A minibinder strand against SecB

The starting design is an 87-residue minibinder that lays its second strand along a strand of its target, the preprotein translocase subunit SecB from Burkholderiales. All structures and binding effects here are computed, and none is measured.

Target sequence: MEALNVRPKLVSFRATRFHGENPVSTQKAQPLTLELTQTIEVGLAIETEKENQFQAIVKIDFVATAKQADSGEKAAEFTAGYEAKYEYPAGVVEEQVAPLFEQEVYQYMLVSQSFPLAMTHFRRELQSFGVDARMLPLGI

Starting binder: MRIVEEGGWRYYVSFRKIIRIIGNDGRIPAIVDIRELDDEEEEVEVTITLLGEEDEEEYLEEALAAALAAVAASGKKKRIRIRIIRR

Structure prediction before any mutation:
Amino acid sequence: MEALNVRPKLVSFRATRFHGENPVSTQKAQPLTLELTQTIEVGLAIETEKENQFQAIVKIDFVATAKQADSGEKAAEFTAGYEAKYEYPAGVVEEQVAPLFEQEVYQYMLVSQSFPLAMTHFRRELQSFGVDARMLPLGI
Amino acid sequence: MRIVEEGGWRYYVSFRKIIRIIGNDGRIPAIVDIRELDDEEEEVEVTITLLGEEDEEEYLEEALAAALAAVAASGKKKRIRIRIIRR
């Protein structure tokens, strides 16, 4: 029986980049608002010269801009990139998997495994810059 | 999905961009979800969800501005289909 809901295993997760800036050190606590932009790529990577060599990949980018609530002026900015790779069980072929990537539920299943890892890292980094990151969502 | 070839690999990818506007109390009055509708990146769907906060019109304007800026940053002319959801 063909397995229409074939699930790969998350095998690697890493930060690919991080850049942050919070230069103001003399300010008293000020109300800040955040704008969080999440760019998510979900894809199937297929090696061009080897038969049936493929993996699922999720890439997650964050841009967080902290603004002063009263003026809207930018106080801090952070960007980060993350990559998650997934491998399928032996015997699974591309034809079983490729159609699944058009389904939002399948894409969500992959992202839901990696997004909390990415956001946990991102929150930790923001906190090291003195930004209260507790309001950032752990789920999509 | 788009097809991208790089470094001996062929990638079939789908992009989704989500912008959350987060207030200083941690509430999220608006969410922008930008999704590609075809394989050629010629059409995008922008869904703006308003979560029942006061000043809903101001958050809608901010969300729309953020969405249009994000689409423009891609550098390509695209058809934009906009949905607004009020909850």

Binder residues 8 to 22 run antiparallel to target residues 48 to 34, with alternate residues making backbone hydrogen bonds. Each step alters the template, meaning the best design so far, and is compared with it.

Step 1. Problem: Is the I21F variant predicted to bind less or more avidly than the template? Solution: Far more avidly. On the pairing strand, I21 only grazes target L34, whereas F21 rests against target E35. The broad ring probably covers the glutamate's nonpolar stem. I21F enters the template.

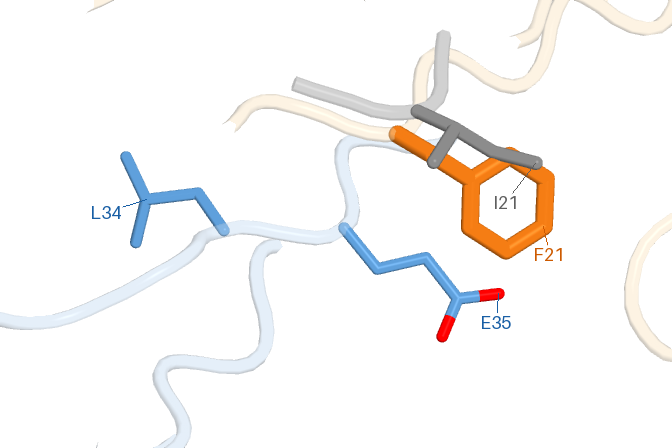
I21F beside target L34 and E35, with the old side chain gray, the new one orange and target residues blue. Each close-up shows one of several predicted models, with close polar atoms joined by dashes; the discussion ignores those that don't recur across predictions.

Step 2. Problem: Do R16H and A66T do anything to predicted binding? Solution: Yes, they weaken it greatly. Strand position 16 keeps its backbone bond to target I40, and helix position 66 still only brushes target E35. Binder K17 loses its hydrogen bond to target T39, but the contacts hardly explain so large a drop.

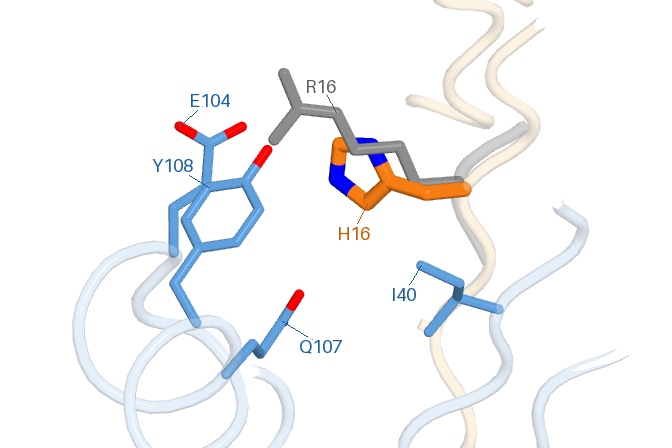
R16H near target I40, E104, Q107 and Y108.

Step 3. Problem: Are Y12I and F21V likely to hurt the interaction? Solution: Yes, severe weakening is predicted. In the template, Y12 lies against target I46 and F21 against target E35. The variant cannot be placed reliably, so its contacts are unknown. Replacing both strand rings with shorter side chains may remove too much packing.

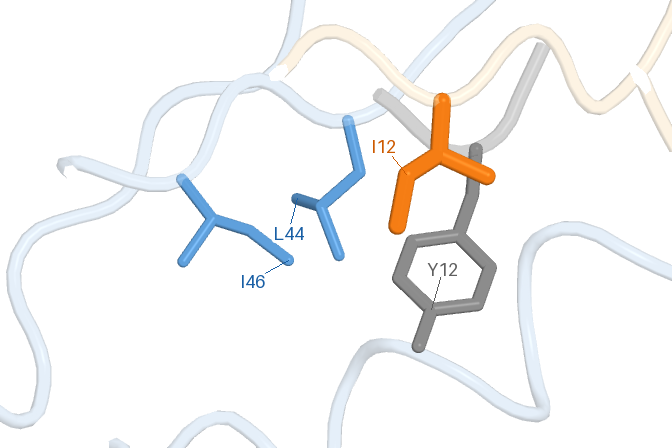
Y12I with target L44 and I46.

Step 4. Problem: Should the variant with R20I and I22P bind less or more avidly? Solution: Far less avidly, by prediction, and no dependable binding arrangement emerges. Isoleucine cannot reproduce the side-chain hydrogen bonds from R20 to target Q38 and the I140 backbone. Proline lacks an amide hydrogen, which may disrupt pairing with target L34.

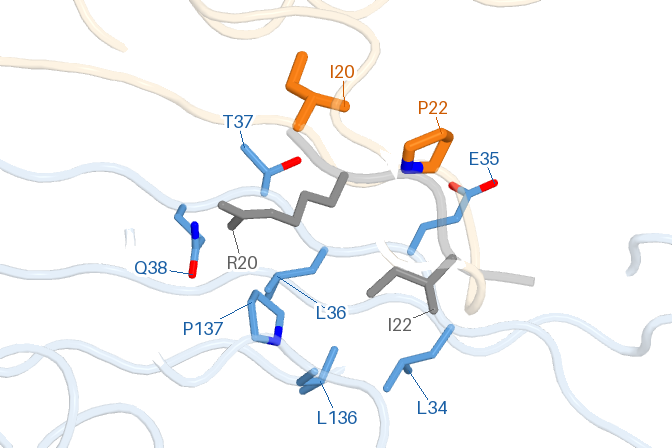
R20I and I22P among target L34, L36, Q38 and P137.

Step 5. Problem: Does V13I affect modelled binding at all? Solution: Not really, it is about neutral. Both side chains lean on target E41 from the middle of the strand, so the extra carbon apparently adds little. The template keeps V13.

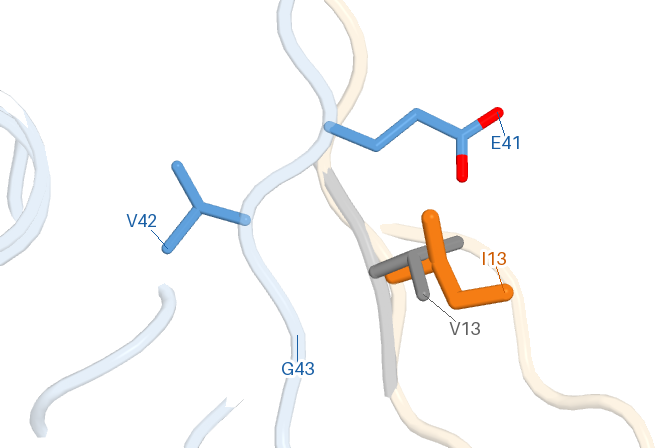
V13I next to target E41, V42 and G43.

Step 6. Problem: Would F15M and I22T be expected to hurt the interaction? Solution: Yes, badly. The template sets F15 against target E41 and I22 against target L34 and M135, while the variant's placement is too uncertain to read. Polar threonine may suit that greasy patch poorly, though its effect cannot be separated from the loss of the ring.

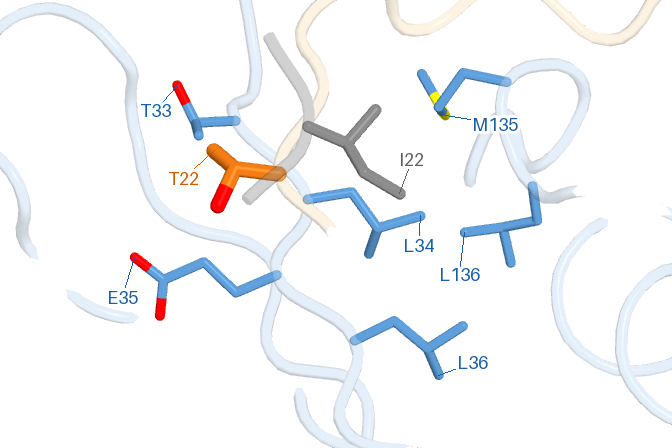
I22T near target L34, L36 and M135.

Step 7. Problem: Does the S14P variant bind less or more avidly in the prediction? Solution: Far less avidly. S14 makes a backbone bond to target V42 and a hydrogen bond to target Q107. Proline loses both and merely skims target V42, F101 and Q107. It probably interrupts the pairing in mid-strand.

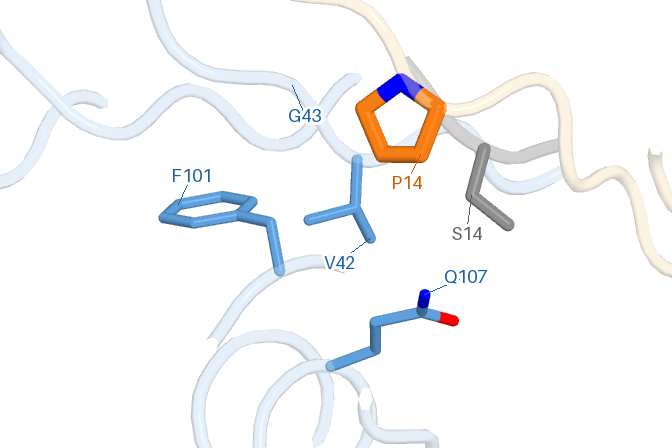
S14P with target V42, F101 and Q107.

Step 8. Problem: Do V13W and E62R alter computed binding? Solution: Yes, they strengthen it. V13 meets only target E41, while W13 also spans target V42, G43, I57 and K59. In the binder's helix, E62R removes a like-charge approach to target E35 but turns a salt bridge with target K67 into another such approach. Binder R2 gains a salt bridge to target E41. The indole's wide coverage plausibly helps, though neither change is isolated. Both enter the template.

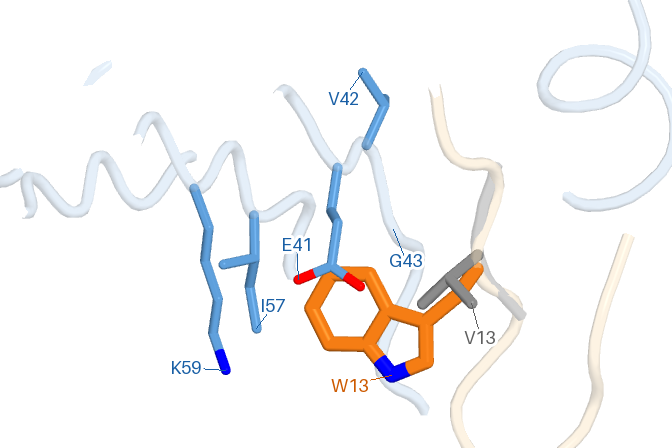
V13W among target E41, V42, G43, I57 and K59.

Step 9. Problem: Are R10N and I22L likely to harm binding? Solution: Yes, a large loss is predicted. Neutral N10 touches target T48 but gives up arginine's salt bridges to target E51 and E94. L22 pairs with target L36 instead of L34, suggesting that the strand's end slips out of register.

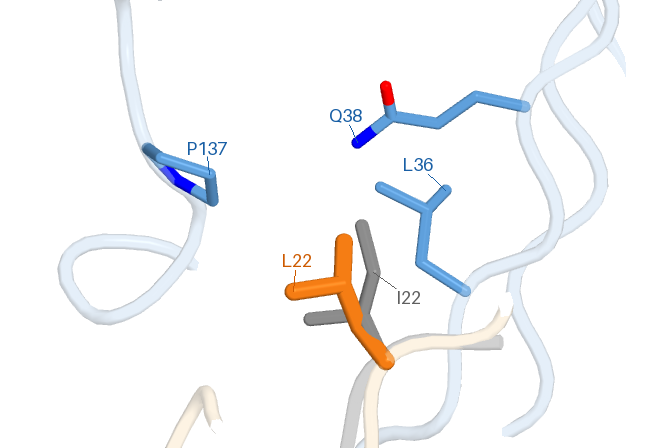
I22L near target L36, Q38 and P137, with the old binder laid onto the new pose.

Step 10. Problem: Is the N24D variant expected to bind less or more avidly? Solution: About equally avidly. In the loop after the strand, both similarly shaped residues sit against target P31 and A69, and the added charge seems to matter little. N24 stays.

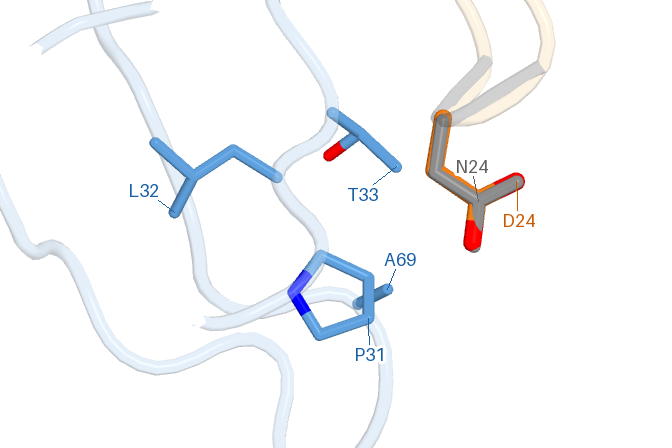
N24D beside target P31 and A69.

Step 11. Problem: Do I18L and I19K do anything to predicted affinity? Solution: Yes, they lower it sharply. L18 keeps the backbone bond to target Q38, but its side chain shifts from target I140 to Q38. K19 leaves target T37 and, like binder R62, gains a salt bridge to target E35. The charge pairs apparently cannot replace the packing of two strand-favoring isoleucines.

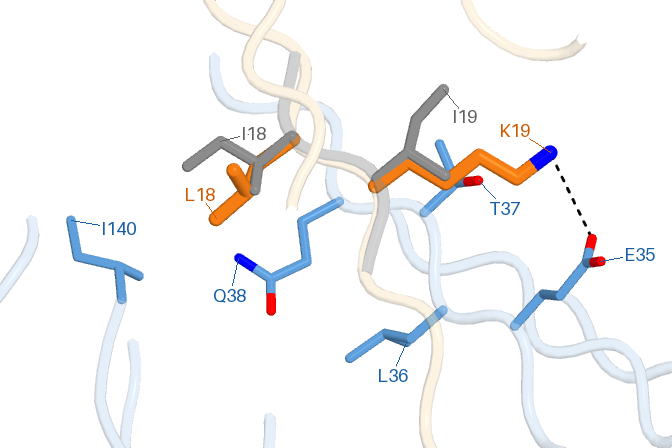
I18L and I19K with target E35, T37, Q38 and I140.

Step 12. Problem: Is S14W likely to hurt the interaction? Solution: Yes, it is predicted to weaken it. W14 retains the backbone bond to target V42 and reaches target F101, but loses serine's hydrogen bond to target Q107. Binder M1 also leaves F101, so the ring may simply trade one contact for another while sacrificing a polar bond.

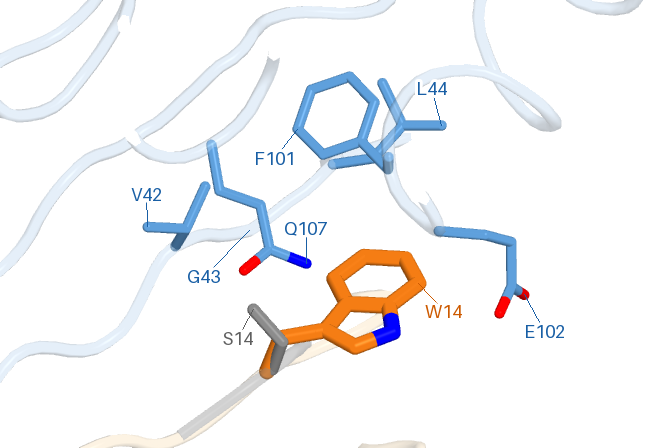
S14W near target V42, F101 and Q107.

Step 13. Problem: With Y12A and I22F, is modelled binding less or more avid? Solution: Far less avid. A12 keeps its backbone bond to target L44 but loses tyrosine's packing there and its hydrogen bond to target E94. F22 scarcely reaches target L34 and no longer pairs with it. Either loss could contribute.

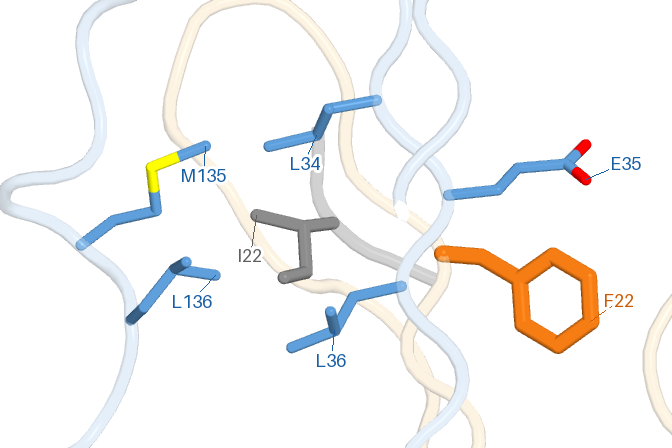
I22F beside target L34, L36 and M135.

Step 14. Problem: Do F15Y and G26S affect predicted binding? Solution: Yes, they weaken it. Y15 lies on target T39 and E41 just as F15 does, and loop position 26 remains at the fringe of target M135. Binder W9 leaves target Q53 while binder I22 gains M135. These contacts offer no clear explanation.

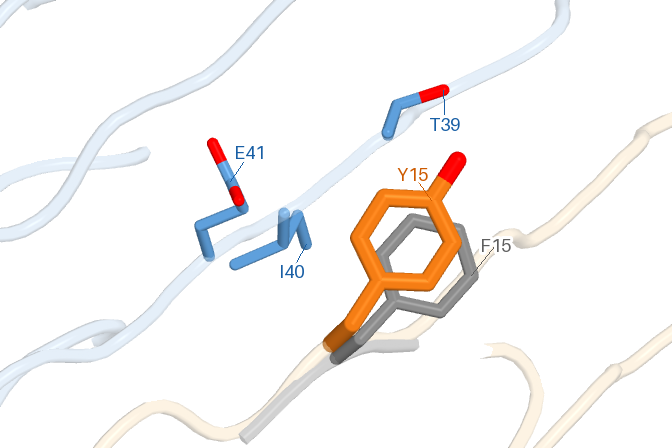
F15Y with target T39, I40 and E41.

Step 15. Problem: Are S14W and F15K together likely to hurt the interaction? Solution: No, they are predicted to help. W14 exchanges serine's hydrogen bond to target Q107 for packing against both Q107 and F101, while K15 preserves contact with target T39 and E41. Since S14W alone fares worse, F15K makes the difference in this setting, perhaps because lysine complements the acidic E41, although no salt bridge appears between them. Both changes enter the template.

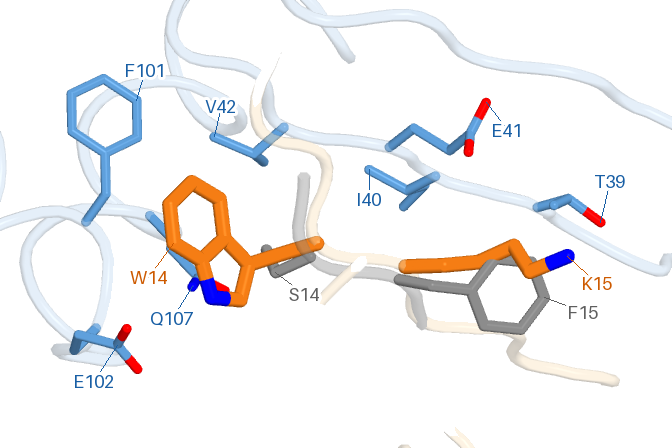
S14W and F15K among target T39, E41, F101 and Q107.

Step 16. Problem: Should the variant with W9S and I22V bind less or more avidly? Solution: Far less avidly, as computed. At the strand's start, W9 covers target A45, I46, E47 and Q53, whereas S9 offers only a hydrogen bond to E47. V22 retains its contacts with target L34 and adds target M135, so the missing indole is the likelier cause.

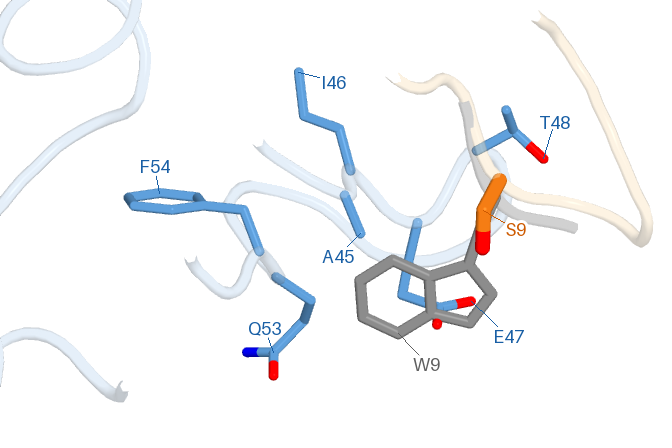
W9S beside target A45, I46, E47 and Q53.

Step 17. Problem: Do W9S and I18H do anything to computed binding? Solution: Yes, they weaken it greatly. S9 again swaps broad packing for a hydrogen bond to target E47. H18 keeps the backbone bond to target Q38 and also leans on it. The repeated drop points toward W9S, though that change is never tested alone.

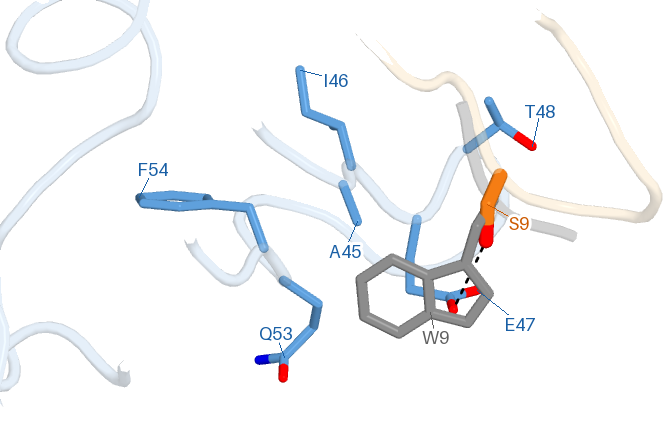
W9S with target A45, E47, T48 and Q53.

Step 18. Problem: Are F21A and I22W likely to harm the interaction? Solution: Yes, the predicted harm is large. A21 loses the ring's packing against target E35. W22 stays paired with target L34, but its side chain moves onto target L36, M135, L136 and P137. That wider contact may fit poorly or fail to offset the loss of F21.

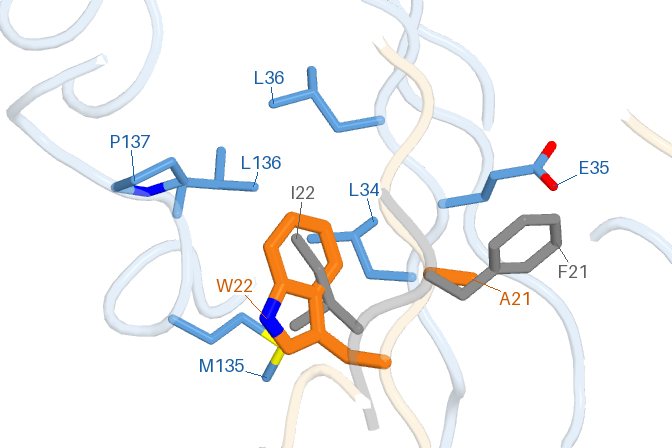
I22W and F21A among target L34, E35, M135 and P137.

The best design overall comes from step 15 and carries V13W, S14W, F15K, I21F and E62R. Its predicted binding is far better than that of the start, and its interface is modelled with confidence.

Final binder: MRIVEEGGWRYYWWKRKIIRFIGNDGRIPAIVDIRELDDEEEEVEVTITLLGEEDEEEYLERALAAALAAVAASGKKKRIRIRIIRR

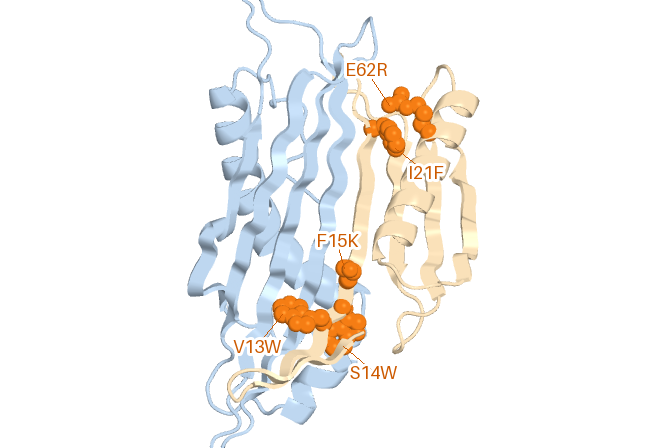
The whole final complex, with the target pale blue, the binder pale orange and side chains that differ from the start as orange spheres.

What does this target want from a binder? The predictions favor an unbroken strand paired with target L34 through T48, with aromatic side chains widening the contact. The clearest case is binder F21 against target E35. Combined changes also support W9 near target A45 to E47, Y12 by target I46, and W13 reaching target I57 and K59. W14, against target F101 and Q107, is favored when accompanied by K15 beside target E41.

The predictions also favor keeping the binder's arginines at 10, 16 and 20 and its isoleucines at 18, 19 and 22, although all of these are changed only in pairs. They disfavor proline within the pairing strand, small residues in place of the rings at 9, 12 and 21, and trading nonpolar packing for a new hydrogen bond or salt bridge.